The target is a HigA family addiction module antitoxin from Mycobacteriaceae.

Target sequence: MSSQPTHPGTVLVTEFMPRWGLSQNSLARALGVSPRRINLLVQGRRAVTAETALLLAQFFGTTAQMWVDLQSRFDLAVALQEPAMQARLDAIVPLELRGPPT

Starting nanobody, numbered sequentially along the chain: QVQLQESGGGLVQPGGSLRLSCAASGSIDDILAVGWYRQVPGKERELVATILLRGRTVFADSARGRFTISRGNAKNTVYLQMNNLKPEDTAVYYCWSLGSDPDAPATWGQGTQVTVSS

A model of the two together, with the target as the first chain:
């Protein structure tokens, strides 16, 4: 299946950098971060941390919460795709289904 | 720097189809993203469809289910197949790409007009 979760770097590359004429290096300079951080982010190989979310929000005029939410959705989707995670979840009995003590 | 040229725009009736082509002056196989934006006069450009690094695609909600995006056999061409066109799809459609050169911003084509009217 090709239903890969959307990394925050995808939003940066498709919705922000083209609209504002930004290169990786000009964005890195504007945020005061290393070019390598931006390179890894746009490739989807680095997470947006709270620090990075604050920098992106300040620069682009978004909320920092928007960037954190994108990262959180990505992390959950990736975790849910792992077979080991599915097995662990299946082993947990939901609280509402537990019987009363006898 | 890669140069992009769009073609395939035109006049079409509601419900019709068009296929837009974007020809690049060089290879676009080493890119972060390539795709299509559109612009209605007086409004901001909006994303339509994108092919990402490693071939994943992204679509705007208005395009999902009606449009497809693909690369040609040669690595220099990107296509946007637009089906079931509606009057609100009327816009200038721009091809764009963001390459791996860390100093280069996105490159844009000149645009091709799509007009959907009865």
């Amino acid at each position: 299946m090709s239903s890969q979760p959307t990394h925050p770097g995808t939003v940066l590359v498709t919705e922000f950098m083209p609209r504002w004429g930004l290169s990786q290096n000009s964005l890195a300079r504007a945020l005061g971060v290393s070019p390598r951080r931006i390179n890894l982010l746009v490739q989807g190989r680095r997470a947006v941390t709270a620090e990075t979310a604050l920098l992106l929000a300040q620069f682009f005029g978004t909320t920092a919460q928007m960037w954190v939410d994108l990262q959180s959705r990505f992390d959950l989707a990736v975790a849910l795709q792992e077979p080991a995670m599915q097995a662990r979840l299946d082993a947990i009995v939901p609280l509402e289904l537990r019987g009363p003590p006898t | 720097q890669v140069q992009l040229q769009e073609s395939g725009g035109g006049l079409v009736q509601p419900g019709g189809s068009l296929r837009l082509s974007c020809a690049a002056s060089g290879s676009i196989d080493d890119i972060l993203a390539v795709g299509w934006y559109r612009q209605v006069p007086g409004k901001e450009r909006e994303l339509v469809a994108t092919i990402l690094l490693r071939g994943r695609t992204v679509f705007a909600d208005s395009a999902r289910g009606r449009f497809t995006i693909s690369r040609g056999n040669a690595k220099n061409t990107v296509y946007l197949q637009m089906n079931n066109l509606k009057p609100e799809d009327t816009a200038v459609y721009y091809c764009w790409s963001l390459g791996s050169d860390p100093d280069a911003p996105a490159t844009w084509g000149q645009g091709t007009q799509v007009t959907v009217s009865s």

All structures here are computed, and the effect of each mutation is inferred from the predicted interface rather than measured.

## Trial 1: L32F

In the starting design, the first template, Leu32 of CDR1 rests against the target's Gln24 and Val42. The predicted binding outcome for L32F, compared with this template, is a large loss.

Phe32 lies against target Val13 instead of either former partner. Binder Tyr37 also loses target Arg19, and binder Leu52 loses target Thr10. The ring probably cannot fit where leucine does and shifts the surrounding interface. Leu32 stays.

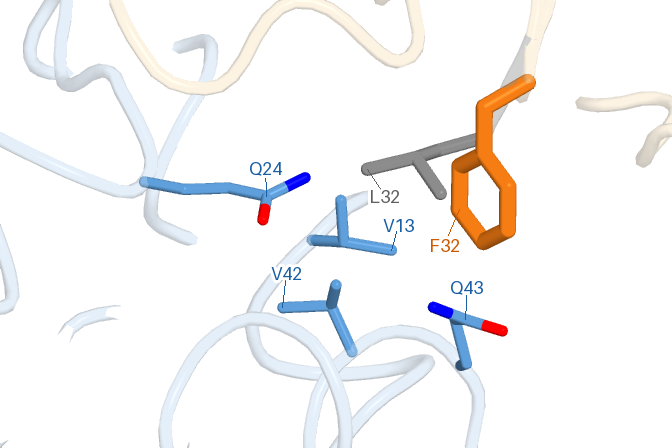
L32F beside target Val13, Gln24, Val42 and Gln43, with the old side chain in gray, the new one in orange and target residues in blue. Each close-up shows one of several predicted models, with close polar atoms joined by dashes; the text counts only contacts that most of the models share.

## Trial 2: R56N

Arg56 of CDR2 lies against target Gln4 and hydrogen-bonds to the backbone of target Pro5. In mutant R56N, predicted target binding is enhanced.

Asn56 makes no lasting contact with the target, and binder Tyr37 loses target Arg19, so the contacts do not explain the gain. Holding a long, flexible arginine against the target's N-terminal segment may cost more than it returns. The R56N variant becomes the template.

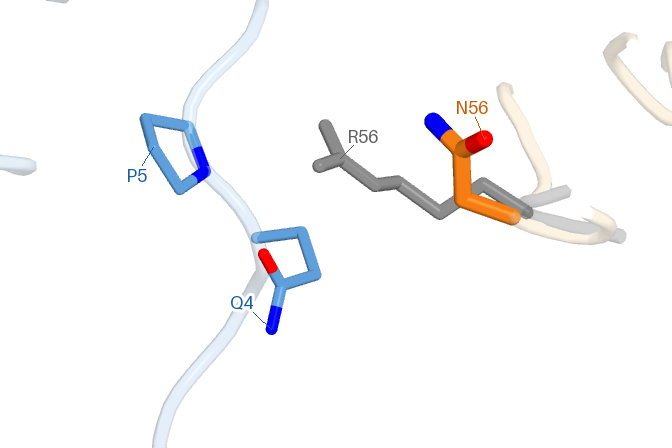
R56N with target Gln4 and Pro5.

## Trial 3: W96S

Trp96 of CDR3 packs against target Thr14 and Pro18. Versus the template, the W96S variant is predicted to be much the weaker binder.

Ser96 only grazes Pro18, and a new contact between binder Leu98 and target Val13 does not compensate. The broad indole ring likely covers a stretch of helical surface that a small, polar serine leaves exposed. Trp96 is retained.

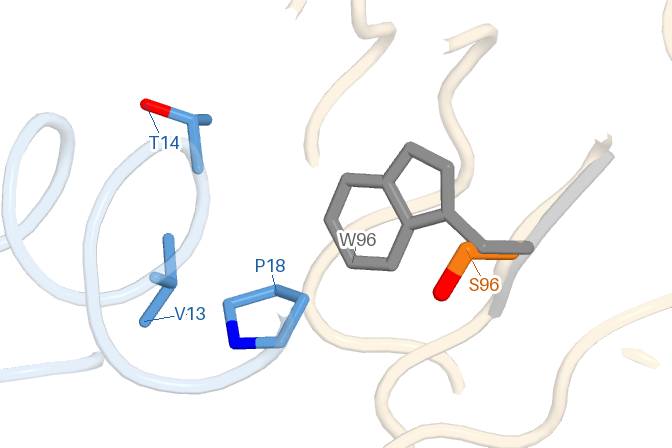
W96S with target Val13, Thr14 and Pro18.

## Trial 4: T50N

Thr50 of CDR2 also sits against target Thr14. For T50N, the computed binding outcome relative to the template is a large loss.

The variant cannot be placed reliably on the target, so its contacts are unknown. One possibility is that the compact threonine fits closely against Thr14, where a longer, more polar amide is hard to bury. The mutation is dropped.

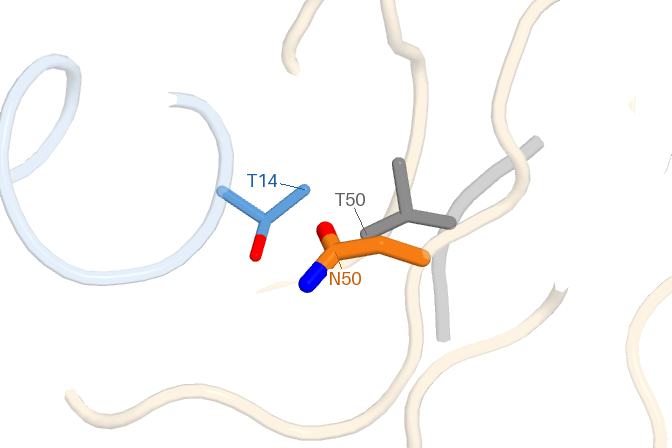
T50N with target Thr14.

## Trial 5: A104S

Ala104 of CDR3 makes only glancing contact with target Ser23. In mutant A104S, modelled binding is preserved.

Ser104 is just as loosely engaged with Ser23, while binder Leu98 picks up target Val13. The position appears peripheral, with no partner for the added hydroxyl. The template keeps alanine.

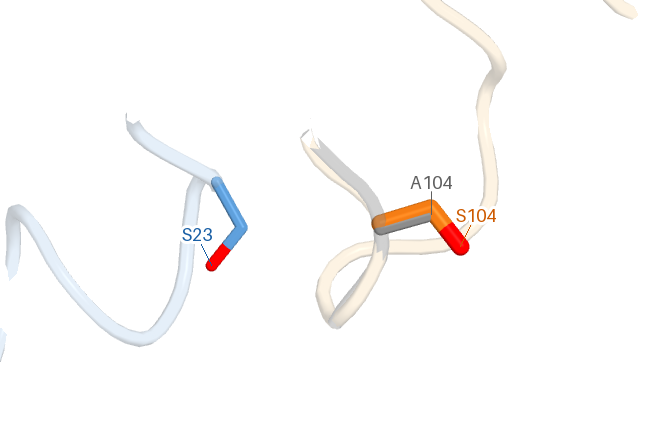
A104S with target Ser23.

## Trial 6: P102T

Pro102 of CDR3 hydrogen-bonds through its backbone to target Ser23 and to the backbones of target Gln24 and Asn25, and it also packs against the latter two. Against the template, the P102T variant is expected to be an equally good binder.

Thr102 keeps the backbone bonds and the Gln24 contact, and trades packing against Asn25 for a hydrogen bond to it. Binder Pro105 gains target Leu22. Recognition here probably depends more on the main chain than on the proline ring. The template is unchanged.

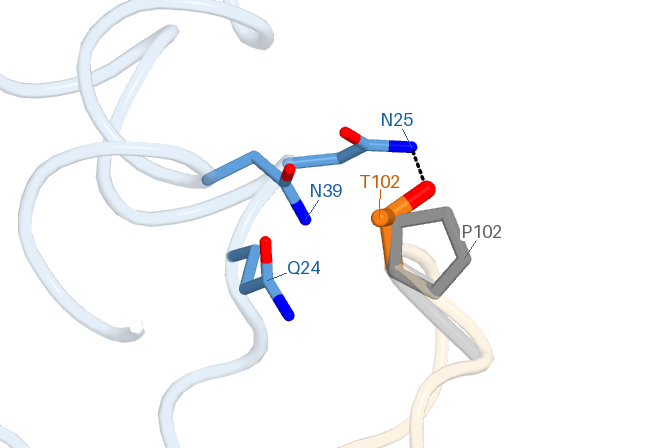
P102T with target Gln24, Asn25 and Asn39.

## Trial 7: D103T

Asp103 of CDR3 forms a hydrogen bond with target Asn25. With the template as the point of comparison, the predicted binding outcome for D103T is a large loss.

No dependable arrangement of the complex emerges, which leaves the cause uncertain. Threonine branches close to the backbone and has a shorter polar reach, so it may miss Asn25 or distort the loop. Asp103 stays.

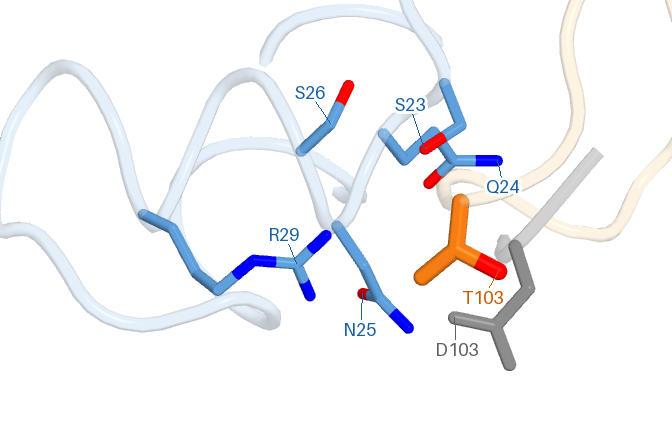
D103T, laid onto the template's pose, with target Ser23, Gln24, Asn25, Ser26 and Arg29.

## Trial 8: P105T

Pro105 of CDR3 rests on Gly21, in a loop of the target. In mutant P105T, computed target binding is enhanced.

Thr105 lies along target Gly21, Leu22 and Ser23. Binder Leu32 gains target Val13, and binder Arg54 hydrogen-bonds to the backbone of target Gln43, although binder Pro102 no longer packs against target Gln24. Removing the proline's constraint plausibly lets CDR3 follow the target loop more closely. The template is now R56N/P105T.

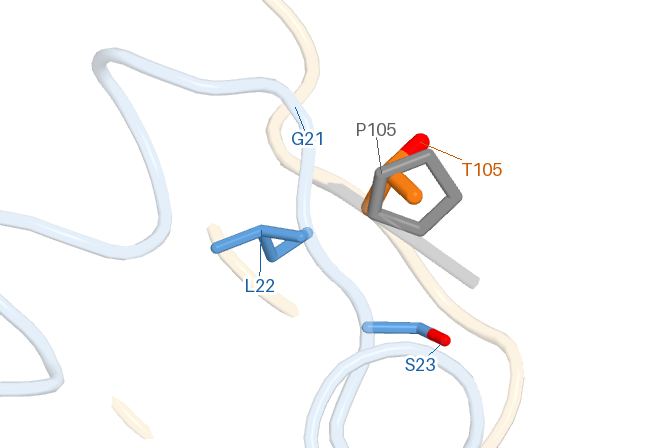
P105T with target Gly21, Leu22 and Ser23.

## Trial 9: T105I

The binder's new Thr105 spans target Gly21, Leu22 and Ser23. Versus the template, the T105I variant is predicted to bind about equally well.

Ile105 touches the same residues. Both side chains are beta-branched, but only threonine has a hydroxyl, which suggests that shape or backbone freedom matters more here than polarity. Thr105 is kept.

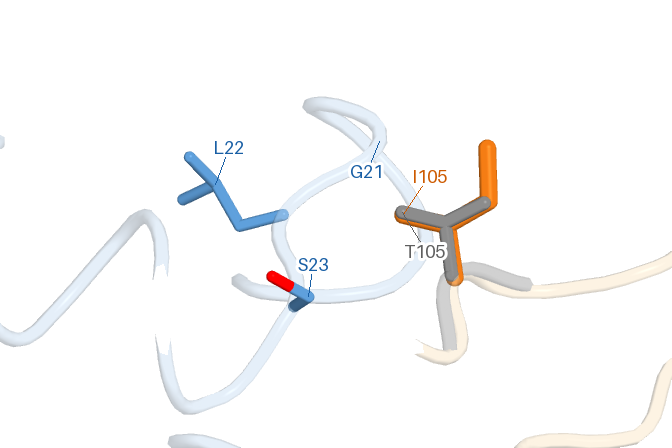
T105I with target Gly21, Leu22 and Ser23.

## Trial 10: D101H

Asp101 of CDR3 only brushes target Gln24. The modelled binding outcome for D101H, set against the template, is a wash.

His101 remains at the margin of Gln24, and the bond from binder Arg54 to the backbone of target Gln43 disappears. Neither that bond nor the negative charge at position 101 seems essential. The mutation is not carried forward.

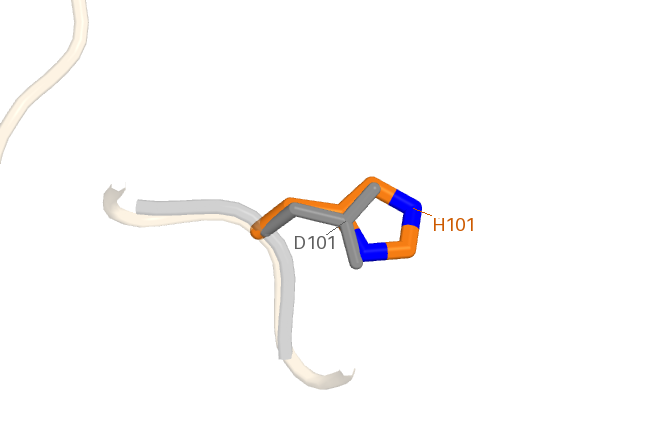
D101H, with no target residue near enough to be drawn.

## Trial 11: V58Y

Val58 of CDR2 scarcely reaches target Thr10. In mutant V58Y, predicted binding is preserved.

Tyr58 spreads over target Thr6, Thr10, Val11, Thr14 and Glu15, and hydrogen-bonds to Glu15. Binder Tyr37 gains target Pro18, and binder Pro102 again packs against target Gln24. The contacts do not explain why this wider footprint brings no benefit, though the cost of stripping water from polar groups may offset it. The template keeps valine.

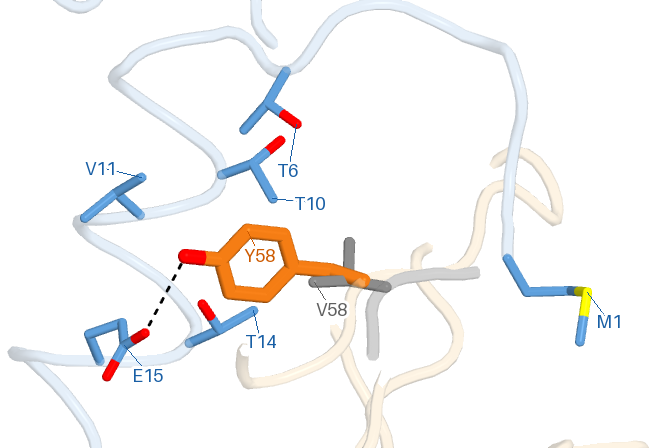
V58Y with target Met1, Thr6, Thr10, Val11, Thr14 and Glu15.

## Trial 12: L52W

Leu52 of CDR2 leans on target Thr10. Compared with the template, the L52W variant is expected to be a far weaker binder.

Trp52 reaches target Val13 and Thr14 as well as Thr10. Binder Glu44 forms a salt bridge with target Arg19, and binder Leu98 and Pro102 add packing against target Val13 and Gln24, respectively. However, binder Leu32 loses target Val13 and Val42, and the backbone of binder Arg45 loses its bond to Arg19. The bulky indole probably crowds Leu32 out of its site. Leu52 stays.

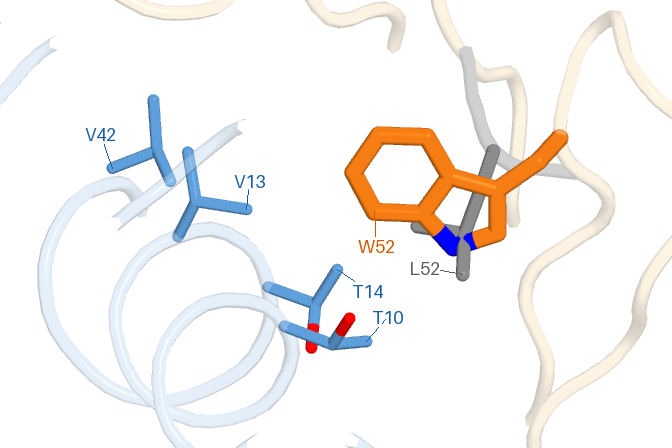
L52W with target Thr10, Val13, Thr14 and Val42.

## Trial 13: A33S

Ala33 of CDR1 lightly touches target Val13. For A33S, the computed binding outcome relative to the template is essentially no change.

Ser33 packs against Val13 and hydrogen-bonds to its backbone. Binder Leu98 also meets Val13, and binder Glu44 forms a salt bridge with target Arg19. The new polar bonds may simply replace comparable bonds to water. Ala33 is retained.

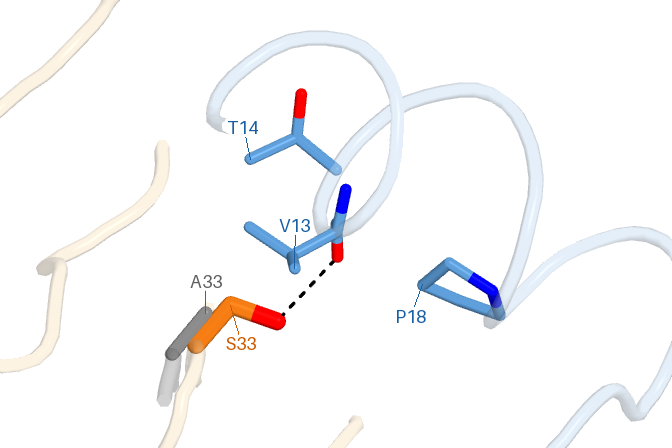
A33S with target Val13, Thr14 and Pro18.

## Trial 14: S100N

Ser100 of CDR3 uses its backbone to hydrogen-bond with target Gln24. In mutant S100N, modelled target binding is preserved.

Asn100 makes the same bond, and the salt bridge from binder Glu44 to target Arg19 appears again without evident benefit. The exchange is likely tolerated because the main chain supplies the contact. The template keeps serine.

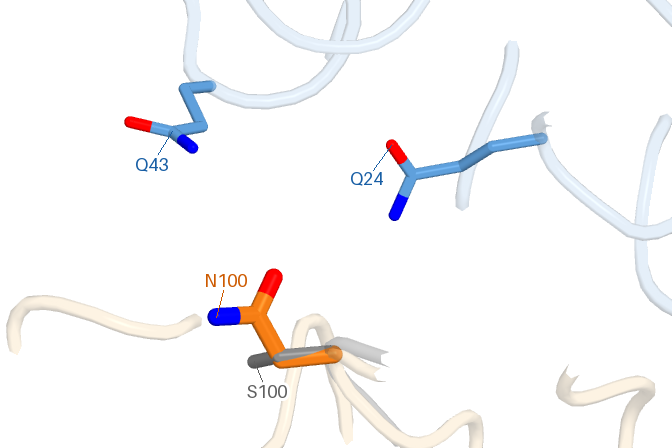
S100N with target Gln24 and Gln43.

## Trial 15: D30N

Asp30 of CDR1 has no persistent partner on the target. Versus the template, the D30N variant is predicted to be an equally good binder.

Asn30 finds no partner either. The position probably faces solvent, where removing a charge matters little to the interface. The template is unchanged.

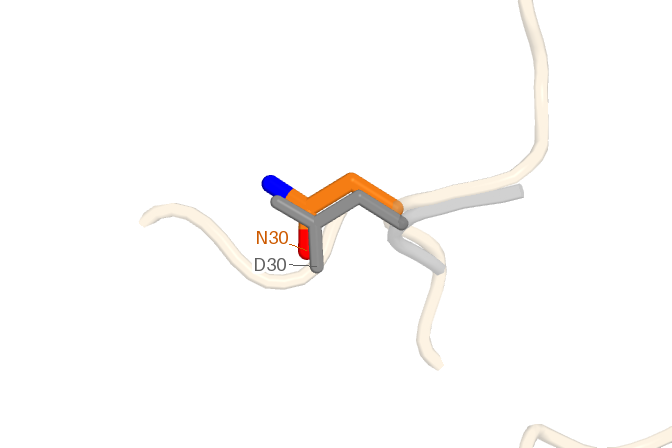
D30N, with no target residue close enough to appear.

## Trial 16: D103N

The binder's Asp103 still hydrogen-bonds to target Asn25. The predicted binding outcome for D103N, compared with the template, is a wash.

Asn103 keeps that bond. Asparagine has nearly the shape of aspartate without its charge. Together with the large loss for threonine in an earlier template, this suggests that reach and geometry matter here more than charge. Asp103 stays.

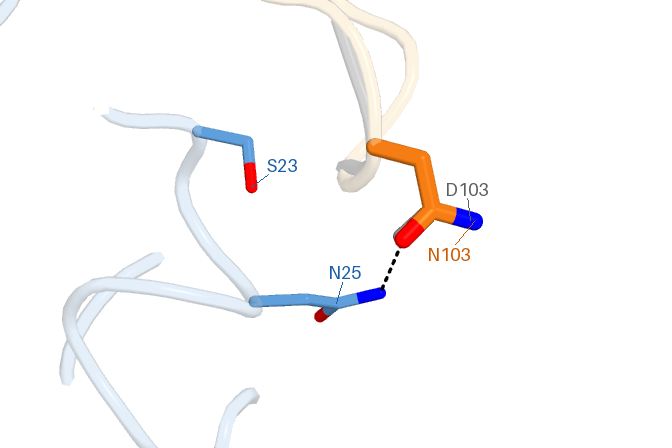
D103N with target Ser23 and Asn25.

## The resulting design

The best design overall is R56N/P105T. It is predicted to bind far better than the starting nanobody, and its interface is modelled with confidence.

Final sequence: QVQLQESGGGLVQPGGSLRLSCAASGSIDDILAVGWYRQVPGKERELVATILLRGNTVFADSARGRFTISRGNAKNTVYLQMNNLKPEDTAVYYCWSLGSDPDATATWGQGTQVTVSS

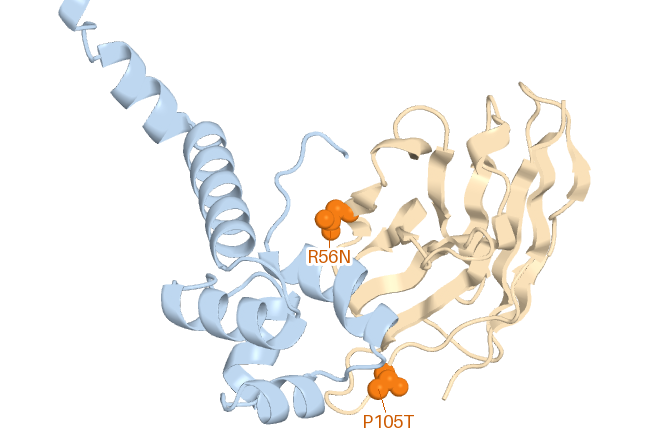
The final complex, with the target in pale blue, the binder in pale orange and the side chains changed by R56N/P105T as orange spheres.

## What the target asks of a binder

On the target's helical surface, the predictions favor closely fitted packing. Binder position 96 wants a large aromatic over target Thr14 and Pro18, and position 50 a compact threonine against Thr14. Positions 32 and 52 want medium aliphatic side chains, with Leu32 against target Val13, Gln24 and Val42, and Leu52 against target Thr10. Binder Tyr37, Leu47, Leu98, Ala106 and Trp108 also line this surface, but their preferences are untested.

Along target Gly21 to Asn25, the predictions favor a CDR3 that hydrogen-bonds through its backbone at positions 100 and 102, offers aspartate or asparagine at 103, and has threonine or isoleucine rather than proline at 105. In CDR2, they prefer asparagine to arginine at 56. Binder positions 30, 33, 58, 101 and 104 accept the substitutions tried, and added contacts alone do not ensure stronger predicted binding.

The changes to avoid, by these predictions, are bulky aromatics at binder positions 32 and 52, a small polar residue at 96, asparagine at 50 and threonine at 103.